Designing a minibinder against a DUF4351 domain-containing protein

The target was a DUF4351 domain-containing protein from Oscillatoria sp. FACHB-1406.

Target sequence: MFESALLEVVETVETETEQSEVEKRLQEGQRKQRQEDILRILEVRFNEVPRQLRERIGAIEDLEVLGTLLIQAVTAQSLDVFESIFYN

Starting binder: MDDDDDDDDEIFKDLKERTDGIIDDFIDDIKENGDNDDDLEEIAEQLSDEIDEAWSEAEDAFEENSS

Predicted complex (target, then binder):
Amino acid sequence: MFESALLEVVETVETETEQSEVEKRLQEGQRKQRQEDILRILEVRFNEVPRQLRERIGAIEDLEVLGTLLIQAVTAQSLDVFESIFYN
Amino acid sequence: MDDDDDDDDEIFKDLKERTDGIIDDFIDDIKENGDNDDDLEEIAEQLSDEIDEAWSEAEDAFEENSS
């Protein structure tokens, strides 16, 4: 009985540590996926993605910002309009 | 020993495949409808919702594996 409780505590600690690391991997994967998606959409719509724009998008870590940029990549009237988001 | 890492890697791979497929379908739609702003905005919101749902399901699957 005592060993089961101690084992449960150890497993909980290990699980929380692995969850935190997996959460970081999930967020990194989602970030990279959204960045790639944005770039693919821009390339399809405008036939080009300037290197500086690609680097700026690749530096964004905030998933909400990337989600907004994904929508803007679809809806922006031009590449210049899309880039103007970064000057705000 | 290996089950936890393999399960997590499979969740990441499945999520990647789902979102890549969603984007591929969406890219095809853009190529067909690239000049229609109203359709593109609706498609963009649907795309965002589908990607968010895929990530939410991946988070749920991860919690099930951890429990």

All structures and outcomes below were computed, and none was confirmed by experiment.

1. F26A, in the binder's first helix, was predicted to be highly advantageous and became the current lead. The starting design had no reliable placement on the target. Ala26 made no consistent contact itself, so the benefit was probably indirect: the phenyl ring may have obstructed docking or helix packing.

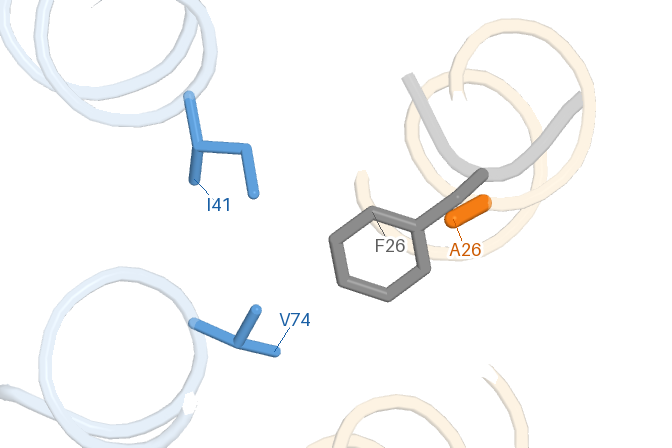
F26A near target Ile41 and Val74, with the old side chain gray, the new one orange and target residues blue. Each close-up shows one of several predicted models, with close polar atoms joined by dashes; the description keeps to bonds found in a majority of the models.

2. T19A+W55F was expected to help and was carried forward. Binder Thr19 and Trp55, on the first and second helices, had both hydrogen-bonded to target Gln33. Their replacements only packed against it, and Phe55 kept target Gly29 and Gln30 but lost Leu26. Binder Ile30 also reached target Ile41. A closer overall fit may have outweighed the lost bonds.

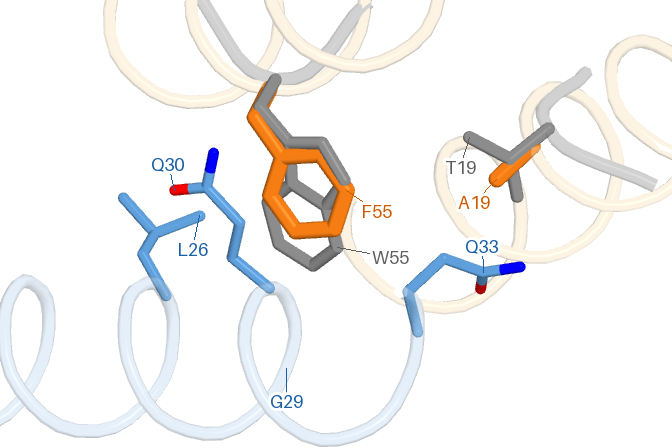
W55F and T19A with target Leu26, Gly29, Gln30 and Gln33.

3. F12L+A19V+I27T+L47D was predicted to be severely damaging, and the binder could no longer be placed reliably. In the current lead, Phe12 lay against target Arg25 and Leu26, Ala19 against Gln33, Ile27 against Arg40 and Val44, and second-helix Leu47 against Leu70. Putting a carboxylate against leucine was a plausible cause, though any of the four could have contributed.

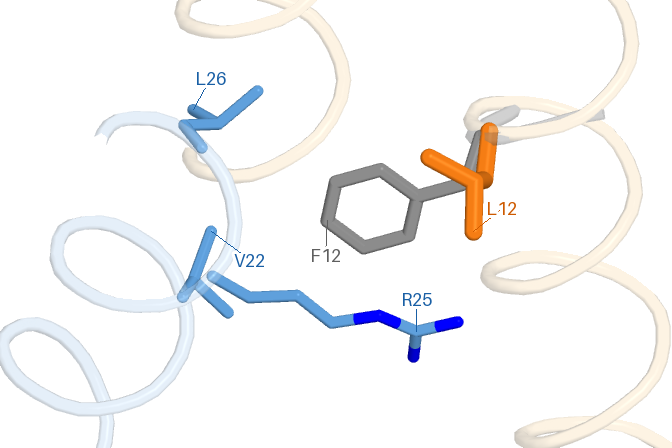
F12L, overlaid on the earlier pose, with target Val22, Arg25 and Leu26.

4. I23L+F62L was predicted to be advantageous, giving a new lead. Both binder positions kept their partners: target Asp37, Arg40 and Ile41 for Leu23 in the first helix, and Val22 and Leu26 for Leu62 in the second. Binder Asp20 gained a hydrogen bond to target Gln33. One or both leucines perhaps let the helices settle more snugly.

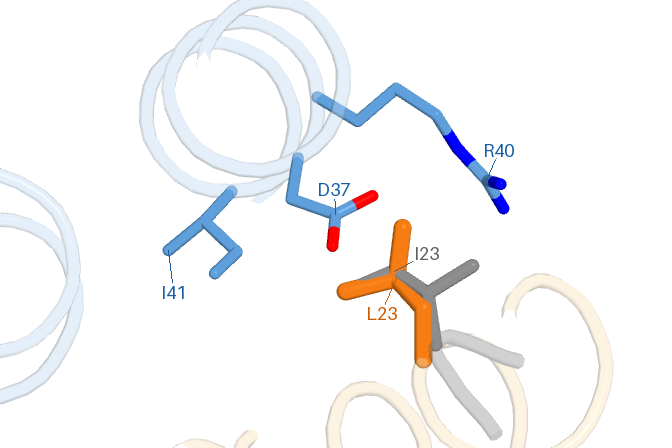
I23L with target Asp37, Arg40 and Ile41.

5. F12Y+A44V was expected to hurt badly, and no dependable pose emerged. Tyrosine added a hydroxyl to the binder ring that had rested on target Arg25 and Leu26. Valine added two methyl groups where Ala44, in the second helix, had met target Ile71 and Val74. Either addition might have crowded the interface.

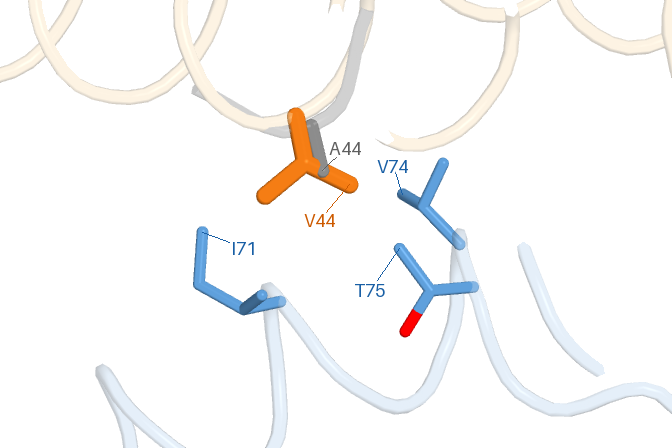
A44V, overlaid on the earlier pose, with target Ile71, Val74 and Thr75.

6. A44M alone was predicted to be highly damaging, again leaving the binding position uncertain. Methionine is hydrophobic and flexible, so it should have suited target Ile71 and Val74 chemically. The likely problem was size, with room at this close approach for little more than alanine's methyl group.

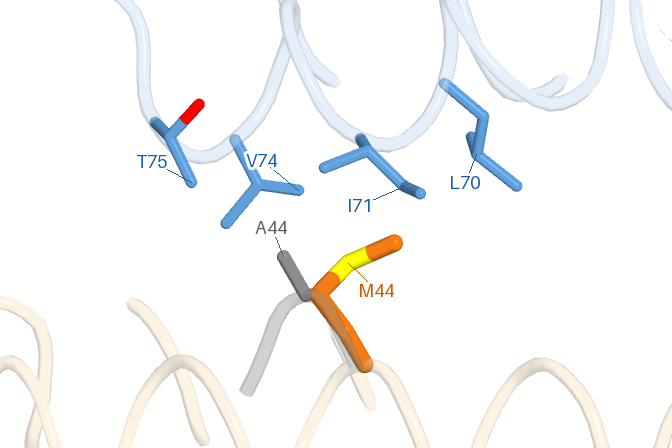
A44M with target Leu70, Ile71, Val74 and Thr75.

7. L23K+I30E was expected to hurt greatly, and the model found no convincing complex. Binder Leu23 had packed against target Asp37, Arg40 and Ile41, and Ile30 against Arg45 and Val74. Lysine and glutamate might seem to complement Asp37 and Arg45, but these sites probably needed nonpolar packing more than charge pairing.

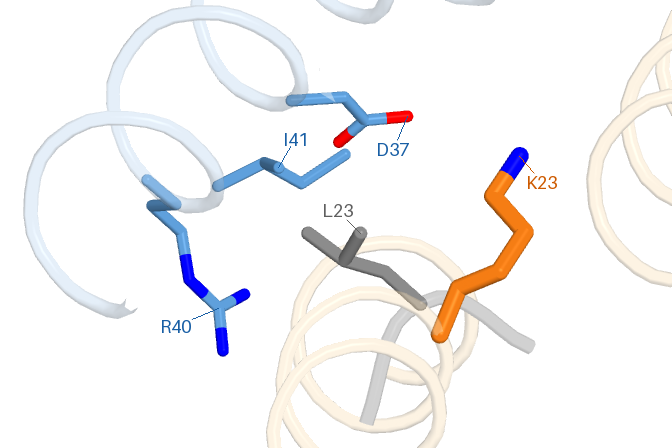
L23K, overlaid on the earlier pose, with target Asp37, Arg40 and Ile41.

8. A19T+L23V+I27V+F55W was predicted to be damaging. Binder Trp55 regained target Leu26 and its hydrogen bond to Gln33, and Ser48 picked up target Ile71. Thr19 and Val23 kept the existing partners, but the shorter Val27 lost target Arg40, and binder Lys16 and Asp20 lost hydrogen bonds to Gln33. Thinner packing along the first helix may have outweighed the gains.

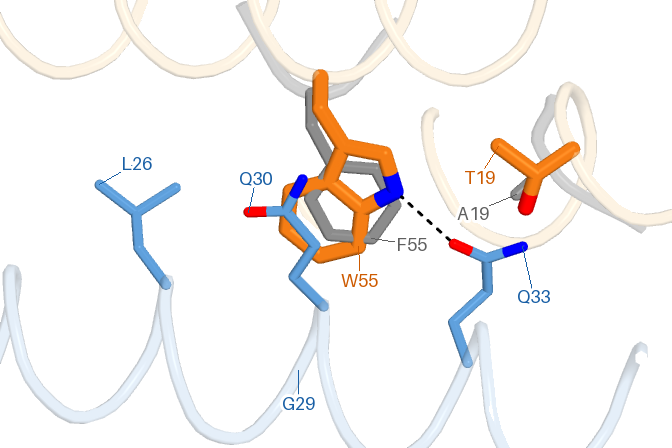
F55W and A19T with target Leu26, Gly29, Gln30 and Gln33.

9. I30W, near the end of the binder's first helix, was expected to hurt. The indole kept target Arg45 but exchanged Val74 for Val44. Isoleucine had bridged two target helices, and the larger, flat ring apparently fitted that junction less well.

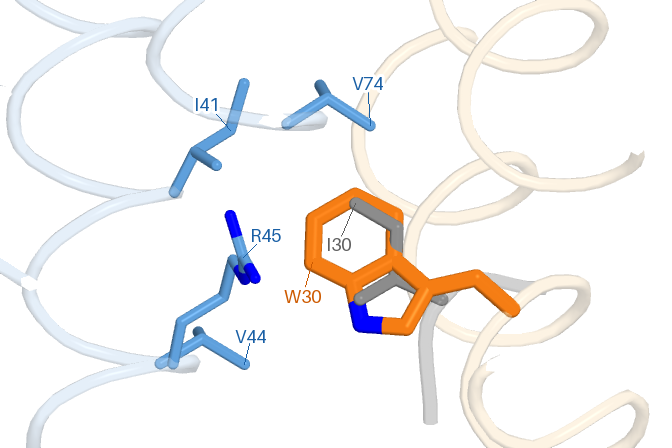
I30W with target Ile41, Val44, Arg45 and Val74.

10. For L23W+I30Y+E45Y+I51H, the predicted effect was severely damaging, with no trustworthy pose. Large rings replaced binder Leu23, against target Asp37, Arg40 and Ile41, and Ile30, against Arg45 and Val74. Second-helix Glu45 and Ile51 had only grazed target Ile71 and Asp37, respectively. Crowding at the first two sites seemed likely but was not isolated.

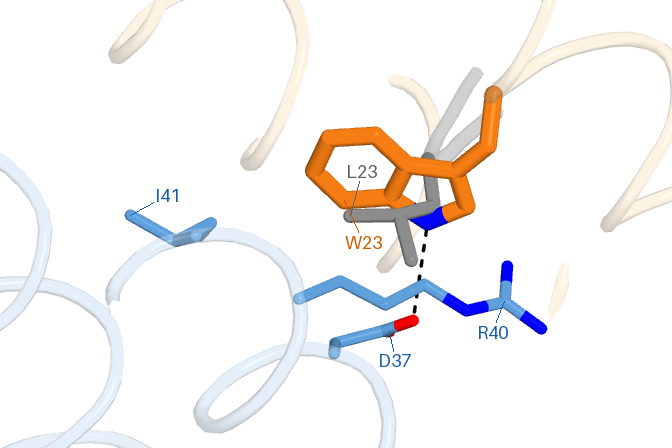
L23W with target Asp37, Arg40 and Ile41.

11. I30W+E45M was predicted to be damaging. This time binder Trp30 touched target Ile41 and Val74 but lost Arg45, while Met45 merely brushed target Ile71, as glutamate had. In neither tryptophan variant did the ring hold both of isoleucine's partners, which suggested a mismatch in shape.

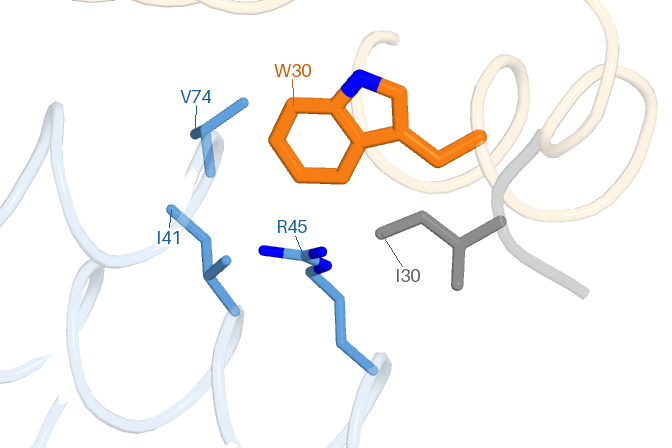
I30W with target Ile41, Arg45 and Val74.

12. D2P+I27L+E63R+S66L was expected to help and became the current lead. Binder Leu27 traded target Arg40 for Ile41 while keeping Val44, making its partners wholly hydrophobic. At the end of the second helix, Leu66 packed on target Val22 and Arg63 lightly touched Gln19, where the old residues had made no lasting contact. Position 2 stayed out of the interface. The two leucines were the likeliest contributors, although neither was tried alone.

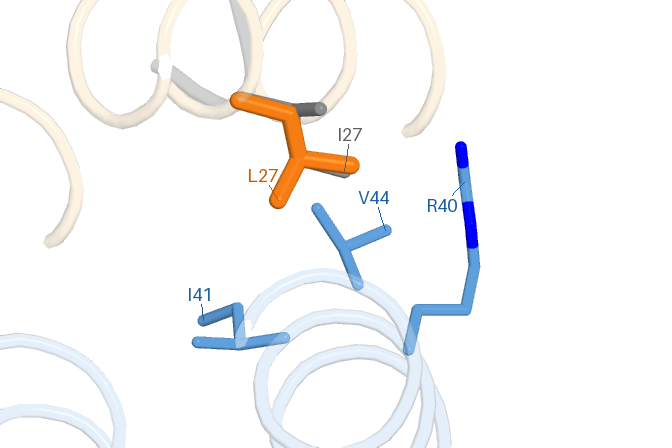
I27L with target Arg40, Ile41 and Val44.

13. L27Y was predicted to be strongly damaging. Binder Tyr27 kept target Ile41 and Val44, packed on Arg40 and hydrogen-bonded to both its side chain and backbone. Binder Asp20 even moved away from the like-charged target Asp37, although Lys31 lost target Val44. These contacts did not account for so large a drop; the ring may have wedged the helix outward.

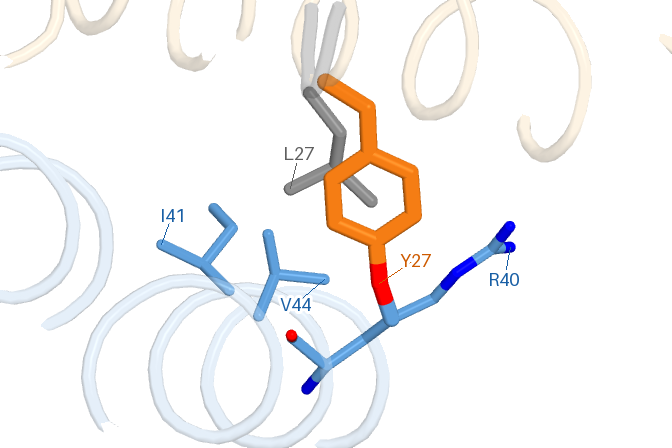
L27Y with target Arg40, Ile41 and Val44.

14. D20L+L27F was expected to hurt severely, leaving no well-defined pose. Replacing binder Asp20 removed a charge near target Glu36 and Asp37, but also the group that hydrogen-bonded to Gln33. Phe27 put another ring where leucine had met target Ile41 and Val44. Given the tyrosine result, aromatic bulk was suspect, though Leu20 may have shared the blame.

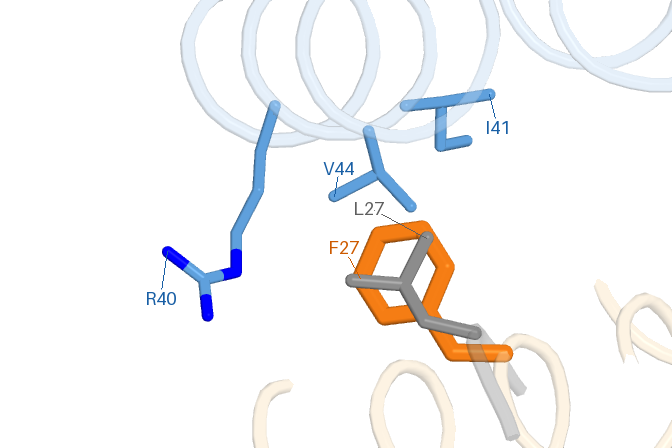
L27F with target Arg40, Ile41 and Val44.

15. D9W+A19S, both in the first helix, was predicted to be damaging. Binder Asp9 had formed a salt bridge with target Arg25, whereas Trp9 found no stable partner. Ser19 still packed on target Gln33, and binder Glu59 came near the like-charged target Glu23. Poorer electrostatics offered the simplest explanation.

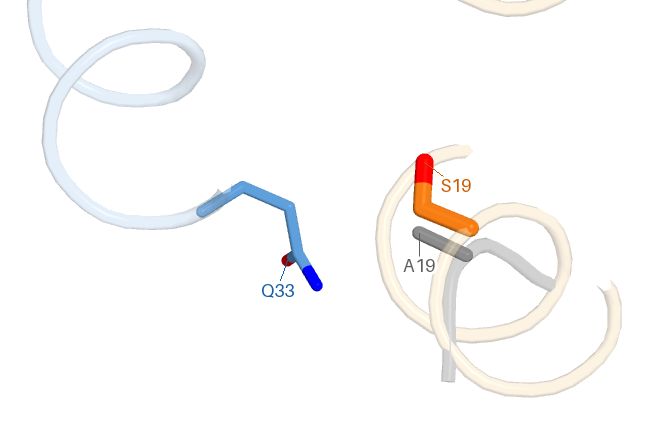
A19S with target Gln33.

16. D8Y+F12E+I30M+R63S was expected to hurt substantially. Binder Glu12 made a salt bridge with target Arg25 but gave up phenylalanine's packing on Arg25 and Leu26. Tyr8 skimmed target Val22 as well as Arg25, and Met30 kept Arg45 and Val74. Position 63 lost its slight contact with target Gln19, and binder Lys31 lost Val44. The new ion pair probably could not make up for the missing ring.

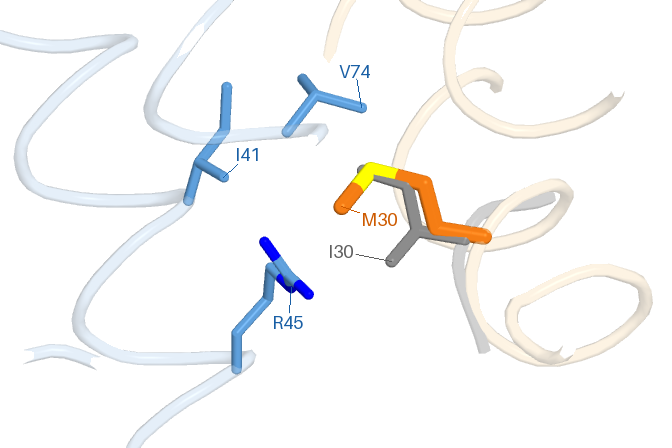
I30M with target Ile41, Arg45 and Val74.

The best design overall came from trial 12 and combined the substitutions of trials 1, 2, 4 and 12. It was predicted to be far better than the start, with a confidently modelled interface.

Final binder: MPDDDDDDDEIFKDLKERADGILDDALDDIKENGDNDDDLEEIAEQLSDEIDEAFSEAEDALRENLS

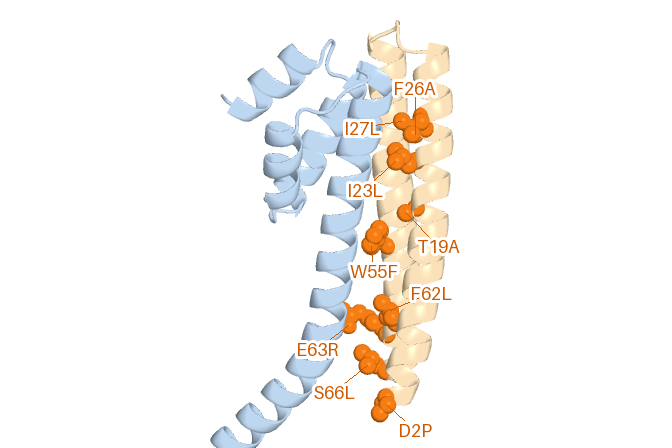
The final complex, with the target pale blue, the binder pale orange and side chains that differ from the start as orange spheres.

The predictions favored medium-sized aliphatic side chains along the binder's first helix: Leu23 against target Asp37, Arg40 and Ile41, Leu27 against Ile41 and Val44, and Ile30 between Arg45 and Val74. On the second helix, binder Leu40, Ala44 and Leu47 covered target Leu70, Ile71 and Val74, while Leu62 and Leu66 covered the patch at Val22 and Leu26. Phenylalanine was favored at binder position 12, against target Arg25 and Leu26, and at 55, against Gly29, Gln30 and Gln33. Alanine was preferred at binder positions 26 and 44, and less certainly at 19.

Charged binder residues complemented this packing in the model. Asp9, Lys16, Asp24 and Asp52 paired with target Arg25, Glu36, Arg40 and Arg34, respectively, and Asp20 and Asp52 hydrogen-bonded to Gln33 and Gln30.

The predictions argued against enlarging binder position 44 or placing aromatic rings at 26, 27 or 30. On weaker evidence from combined substitutions, they also disfavored tryptophan at 23, charges at 12, 23, 30 or 47, and the loss of Asp9. Overall, they favored a close nonpolar fit over extra bulk or extra hydrogen bonds.